The target is a bacterial acyl dehydratase.

Target sequence: MSLGVSVGETVRFRKTVTESDVGLFAGITGDFAPNHVDEEYMRTTPYGTRIAHGVLVLGLASTASTILAGRIPGTTVSAGYDRVRFTGPVRIGDTVTIDYTVESIDEERRRVRAAVRGATQDGTTCLVATHILAVVADS

Starting minibinder: SELRPDMTEEQLKEVFREAERTADAIRAKGGDSPKQKKELYAPADKFYKALEKLAQAEGLSAEKRAIIRETQDVVADLMAELAGGGF

Structure prediction before any mutation:
Amino acid sequence: MSLGVSVGETVRFRKTVTESDVGLFAGITGDFAPNHVDEEYMRTTPYGTRIAHGVLVLGLASTASTILAGRIPGTTVSAGYDRVRFTGPVRIGDTVTIDYTVESIDEERRRVRAAVRGATQDGTTCLVATHILAVVADS
Amino acid sequence: SELRPDMTEEQLKEVFREAERTADAIRAKGGDSPKQKKELYAPADKFYKALEKLAQAEGLSAEKRAIIRETQDVVADLMAELAGGGF
Repeated sequence: MSLGVSVGETVRFRKTVTESDVGLFAGITGDFAPNHVDEEYMRTTPYGTRIAHGVLVLGLASTASTILAGRIPGTTVSAGYDRVRFTGPVRIGDTVTIDYTVESIDEERRRVRAAVRGATQDGTTCLVATHILAVVADS
Repeated sequence: SELRPDMTEEQLKEVFREAERTADAIRAKGGDSPKQKKELYAPADKFYKALEKLAQAEGLSAEKRAIIRETQDVVADLMAELAGGGF
């Protein structure tokens, strides 16, 4: 166990992506691309309906990281995400499950690297990334 | 081919090389229609999920996990490329 966690330790967070989620995210970010807000436009695309912003789905991983961080003594902050890939669409009404798994621990740099995987209710992978969690030294 | 927890390191390296060759072959065909991309996506996703399940097997060495991870990266990059074309 390093920095209060172990390699292989996993956290799961699950949430249904609602129309309200997407609308609020569009409003907060200013990203009103038709992909996210125009159902009639999207009806004619291969997606068939509105889809969530990829970065909204990435935001669900932040919740999973918060749950893991609660097991780490001291203060943690997100240091970034590496190799974020949006591997499938998330439609309004889809339920996303995030699996957040400790992959490696760098005690010298005080960094935890975690594998992030998101999947919709049918098992389709929609998100893959690596999260870097920084463990700030106690005063 | 079937992924098993008892596969040797060399067998996993061959799985990696095959994944690379397949991804390269798909890319070499070029920008295909949304229908073609959707047909390729499902097998890739199935393979990715099988790799994820294998990565969770008990008793894997660090070396084997690294090979599985590298293979997952190859497949995830391909999946993201296919998904970016719409389906």

All effects on binding described here, and the structures behind them, were predicted by computer rather than measured in a laboratory.

## Variant 1: Y48F

With Y48F, predicted binding was enhanced, and this variant became the running best. On the binder's helix 2, Tyr48 had rested against target Arg117, Thr125 and Val128; phenylalanine gave up only Thr125. Binder Glu52 also gained a salt bridge to target Arg117. The ring apparently did the useful packing, and the hydroxyl was dispensable.

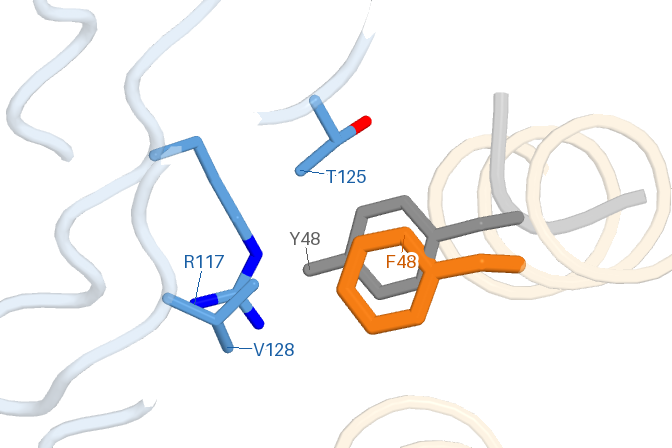
Y48F beside target Arg117, Thr125 and Val128, with the old side chain gray, the new one orange and target residues blue. Dashes in these pictures mark polar contacts in a single prediction; only those that persist from model to model count as bonds in the text.

## Variant 2: R69E

R69E rendered the binder less sticky in the prediction. Arg69, on helix 3, had formed a salt bridge with target Glu103. Glutamate picked up a backbone hydrogen bond and packing with target Arg83, but put a negative charge near Glu103, probably turning attraction into repulsion.

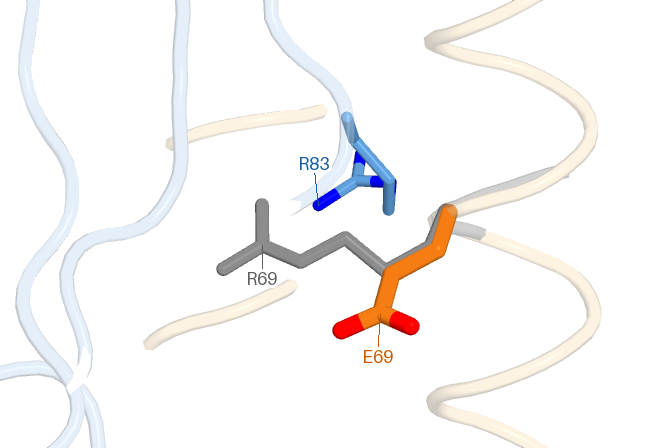
R69E beside target Arg83, with the old binder superimposed on the new pose.

## Variant 3: A80W

The A80W variant was predicted to bind worse. Ala80, on helix 3, had only grazed target Phe86 and Thr87. Tryptophan settled against Phe86, but binder Pro34 left target Pro46, suggesting that accommodating the large ring disturbed the fit elsewhere.

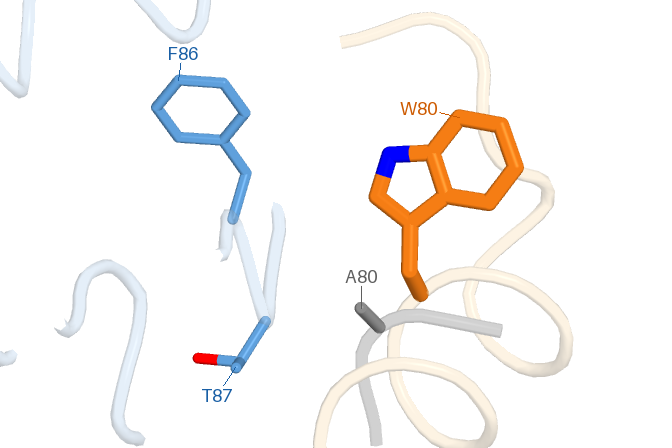
A80W with target Phe86 and Thr87.

## Variant 4: A76Q

The A76Q variant lost a great deal of predicted affinity. Ala76, on helix 3, had sat against target Val128. Glutamine kept that contact, reached target Arg85 and hydrogen-bonded to the backbone of target Arg83. However, binder Asp73 lost its salt bridge to Arg85, so the longer side chain may have crowded a snug site.

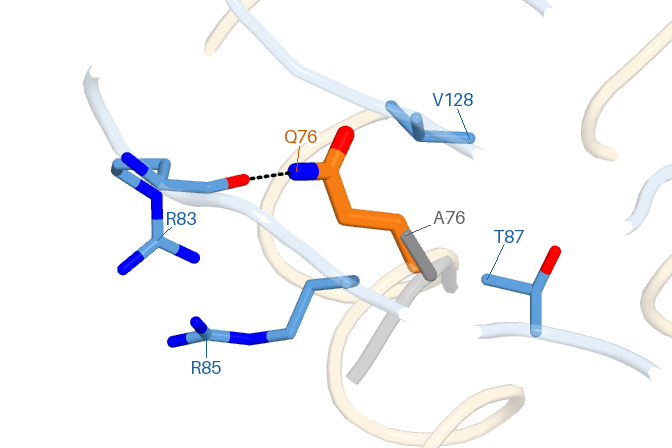
A76Q among target Arg83, Arg85, Thr87 and Val128.

## Variant 5: Y41R+A76K

Engineered into the running best, Y41R+A76K greatly loosened modelled binding. Tyr41, on helix 2, had hydrogen-bonded to the target backbone at Thr87 and Thr125, while binder Ala76 touched target Val128. The variant could not be placed reliably, so its contacts are unknown, and neither mutation can be blamed alone.

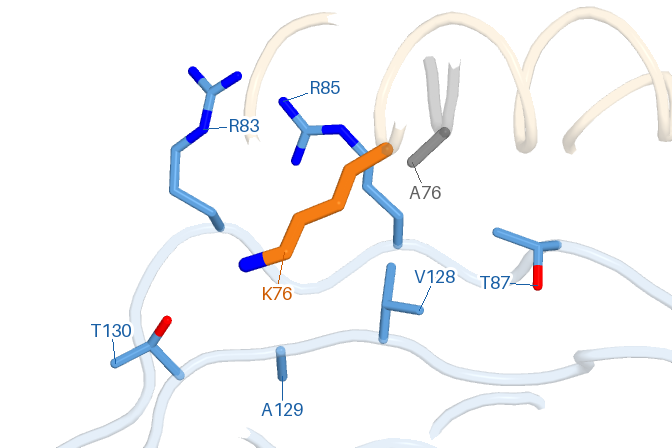
A76K with target Arg83, Arg85, Thr87, Val128, Ala129 and Thr130.

## Variant 6: F87H

In the presence of F87H, predicted binding appeared essentially unaffected, and the mutation was not kept. Phe87, in the binder's terminal loop, had leaned on target Pro89, whereas histidine merely brushed target Asn35 and Tyr47. The proline contact seemed to be worth little in this design.

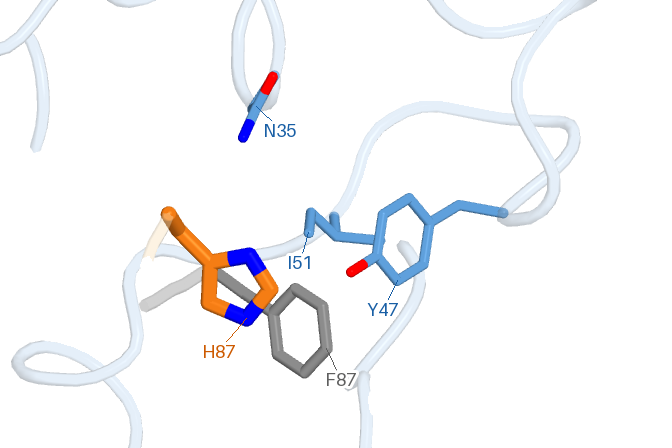
F87H near target Asn35, Tyr47 and Ile51, with the old binder superimposed on the new pose.

## Variant 7: M79F

M79F made the modelled binder far less sticky. Both side chains met target Thr87 from helix 3, but with phenylalanine, binder Tyr41 lost its packing on that threonine and binder Ala83 lost its backbone hydrogen bond to target Tyr47. Flexible methionine probably fitted where a rigid ring displaced its neighbours.

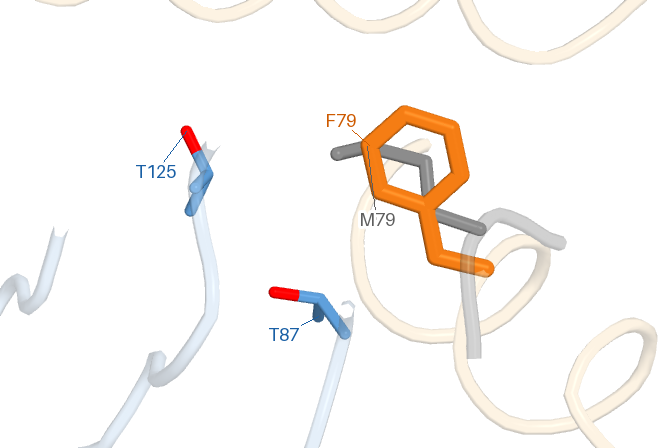
M79F beside target Thr87 and Thr125.

## Variant 8: A76H

As for A76H, it was predicted to bind far worse. Binder Ala76 had nestled against target Val128, and histidine yielded no trustworthy arrangement of the complex. Too little room for the ring is plausible, though there were no contacts to confirm it.

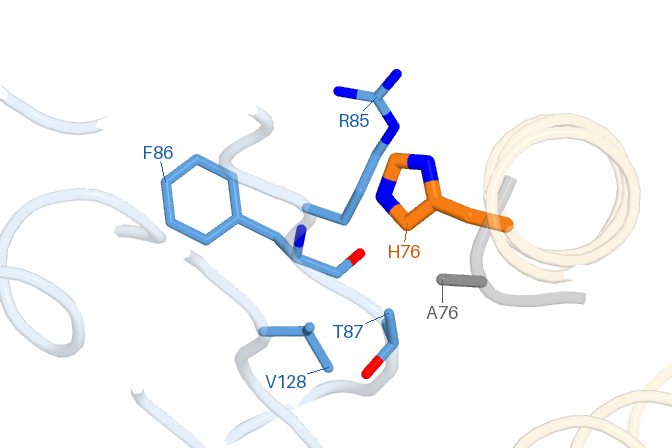
A76H with target Arg85, Phe86, Thr87 and Val128.

## Variant 9: A76W

The A76W variant suffered a large loss of computed affinity. With an indole replacing the methyl group that faced target Val128, the binder again lacked a dependable placement, consistent with a tight size limit here.

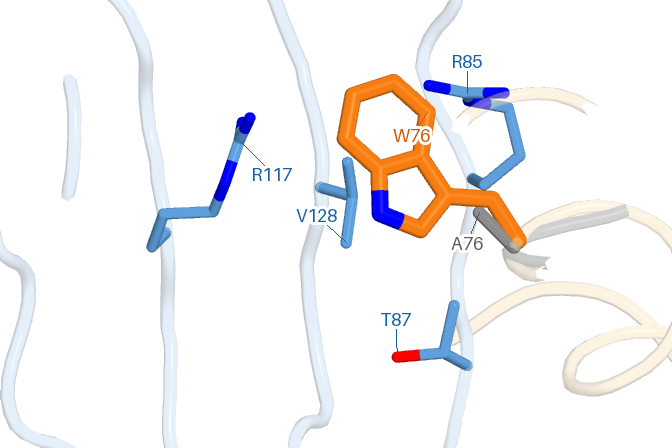
A76W overlaid on the earlier design's pose, with target Arg85, Thr87, Arg117 and Val128.

## Variant 10: F87V

Introduced into the running best, F87V roughly preserved predicted binding and was not carried forward. The binder's last residue exchanged target Pro89 for target Phe86, and one hydrophobic contact presumably stood in for the other.

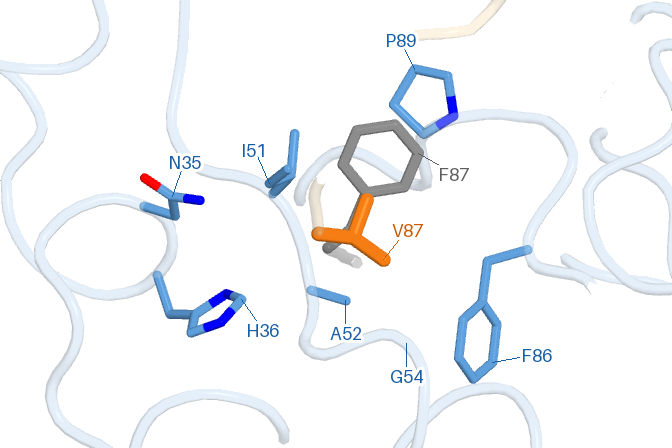
F87V among target Asn35, His36, Ile51, Ala52, Gly54, Phe86 and Pro89.

## Variant 11: Y41T

With Y41T, modelled binding appeared enhanced, and the mutation joined Y48F in the running best. Threonine made no lasting target contact, surrendering tyrosine's hydrogen bonds and its packing against target Thr87 and Thr124. Elsewhere, binder Asp45 packed against target Thr125, binder Gly86 made a backbone hydrogen bond to target Asn35, and binder Phe87 met target Phe86. The local losses do not explain the gain; perhaps the smaller residue let other parts seat better.

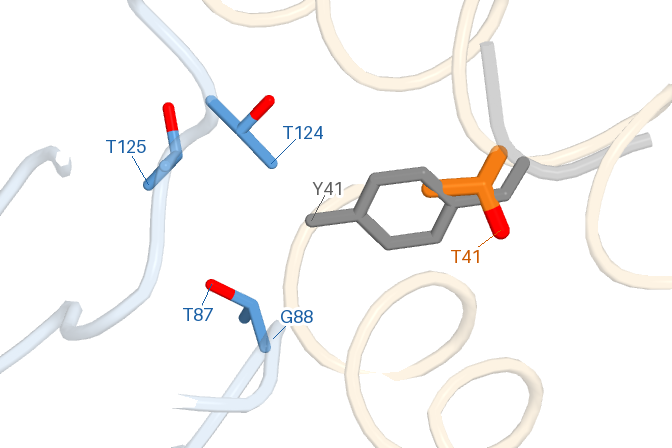
Y41T with target Thr87, Gly88, Thr124 and Thr125.

## Variant 12: A80H

A80H left the binder much less sticky in the prediction. In the running best, Ala80 lay against target Arg85. Histidine instead hydrogen-bonded to the backbone of target Phe86, while Pro34, Asp45 and Phe48 on the binder's helix 2 each lost packing. As with tryptophan, added bulk seemed to buy a local contact at the other helix's expense.

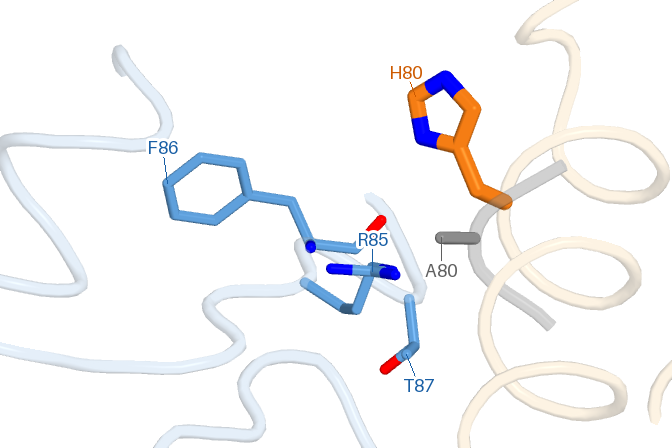
A80H beside target Arg85, Phe86 and Thr87.

## Variant 13: K49Y

The K49Y variant bound far worse in the model. Lys49, on helix 2, had hydrogen-bonded to the backbone of target Gly123; tyrosine only skimmed target Arg117. That arginine gained a salt bridge with binder Asp45 but lost binder Phe48, and binder Asp73 lost its bridge to target Arg85. The lysine may have helped hold the helix in register.

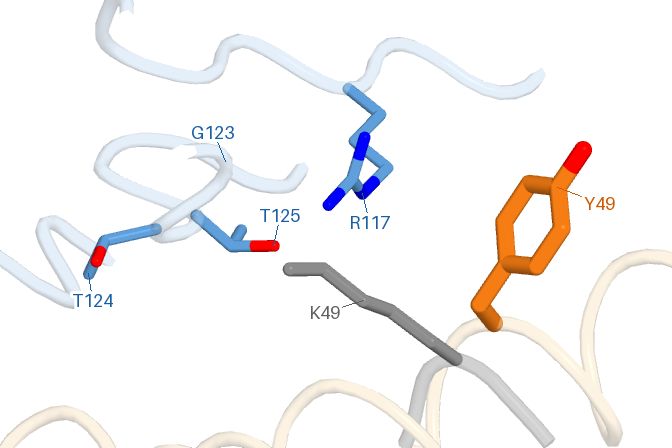
K49Y with target Arg117, Gly123, Thr124 and Thr125.

## Variant 14: F87S

The F87S variant was predicted to lose affinity. By now, binder Phe87 was tucked among target Tyr47, Ile51, Phe86, Gly88 and Pro89. Serine held none of these, and binder Gly86 lost its hydrogen bond to target Asn35. The ring's fuller engagement after Y41T may explain why this mutation hurt when histidine and valine had not, although serine is also the smallest of them.

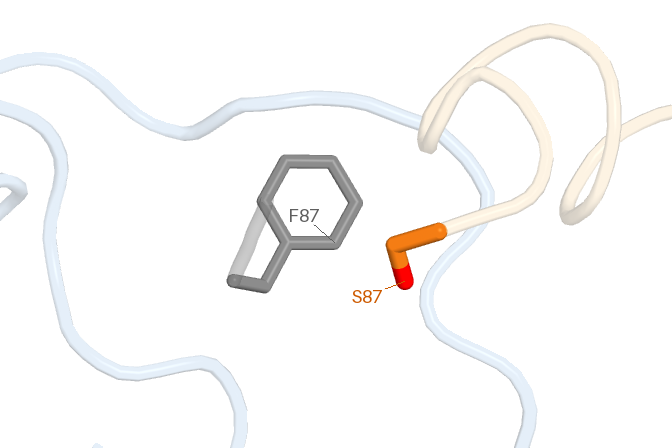
F87S with the old binder superimposed on the new pose and no target residue near enough to draw.

## Variant 15: D73F+G84F

Built into the running best, D73F+G84F tightened predicted binding, and both helix 3 mutations were kept. Asp73 had formed salt bridges with target Arg83 and Arg85; Phe73 packed against both, plus target Val128 and Ala129. Gly84 had scarcely reached target Tyr47; Phe84 engaged it along with target Phe86, Gly88 and Pro89.

The binder shifted, its Glu70 pairing with target Arg83 and its Arg69 hydrogen-bonding to the backbone of target Ala129, while its Met79, Ala80 and Ala83 shed some packing. Arginines offer flat faces and aliphatic stems to a ring, so added burial plausibly outweighed the lost salt bridges. Neither mutation was tested alone.

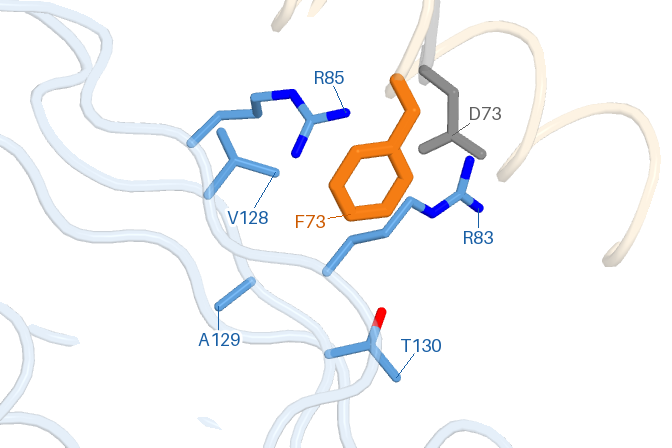
D73F with target Arg83, Arg85, Val128, Ala129 and Thr130.

## Variant 16: A76S

In the presence of A76S, predicted binding was diminished. Serine touched target Arg85 and Val128 just as alanine had, while target Thr125 traded packing with binder Asp45 for binder Met79. These contacts explain little, but burying a hydroxyl without a partner could be costly.

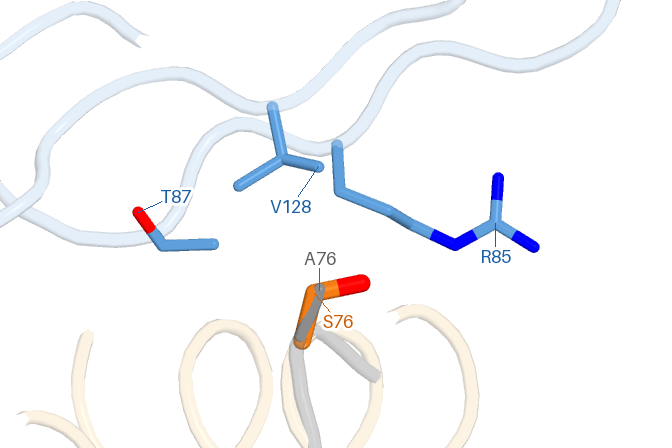
A76S beside target Arg85, Thr87 and Val128.

## Variant 17: K38E+E70F

K38E+E70F rendered the binder far less sticky in the model. Position 38, on helix 2, had no stable target contact before or after. On helix 3, Phe70 found nothing to replace Glu70's salt bridge with target Arg83, and binder Arg69 lost its hydrogen bonds to target Ala129 and Thr130. Damage to this polar network is a likely cause, but the mutations' effects cannot be separated.

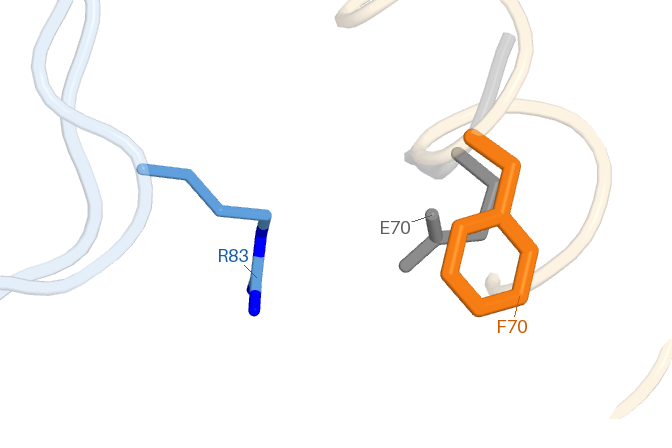
E70F near target Arg83.

## The overall best

The best design carried Y41T+Y48F+D73F+G84F. It was predicted to bind far better than the start, with a confidently modelled interface.

Final sequence: SELRPDMTEEQLKEVFREAERTADAIRAKGGDSPKQKKELTAPADKFFKALEKLAQAEGLSAEKRAIIRETQFVVADLMAELAFGGF

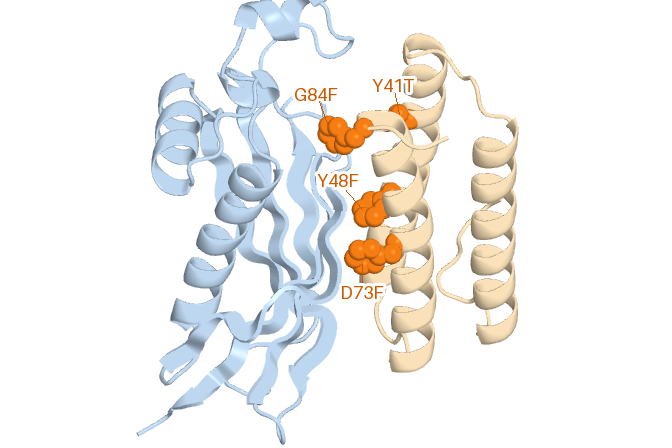
The final complex, with the target pale blue, the binder pale orange and side chains that differ from the start as orange spheres.

## What the target wants

The predictions favor hydrophobic packing on the target's strands, bordered by complementary charges. Binder Phe48 and Phe73 covered target Val128 and nearby arginines, and binder Phe84 covered the patch around target Tyr47, Phe86 and Pro89, though Phe73 and Phe84 were only assessed together. Binder Glu52, Glu70 and Asp77 paired with target Arg117, Arg83 and Arg85 respectively, and binder Arg69 with target Glu103.

Elsewhere on the binder, they favor alanine at 76 and 80, flexible methionine at 79, a hydrogen-bonding lysine at 49, and threonine over tyrosine at 41. They disfavor bulk or polarity at 76, rings at 49, 79 or 80, an acid at 69, and serine at 87 where that position is well packed. A new local contact was often a poor trade when established ones were lost elsewhere.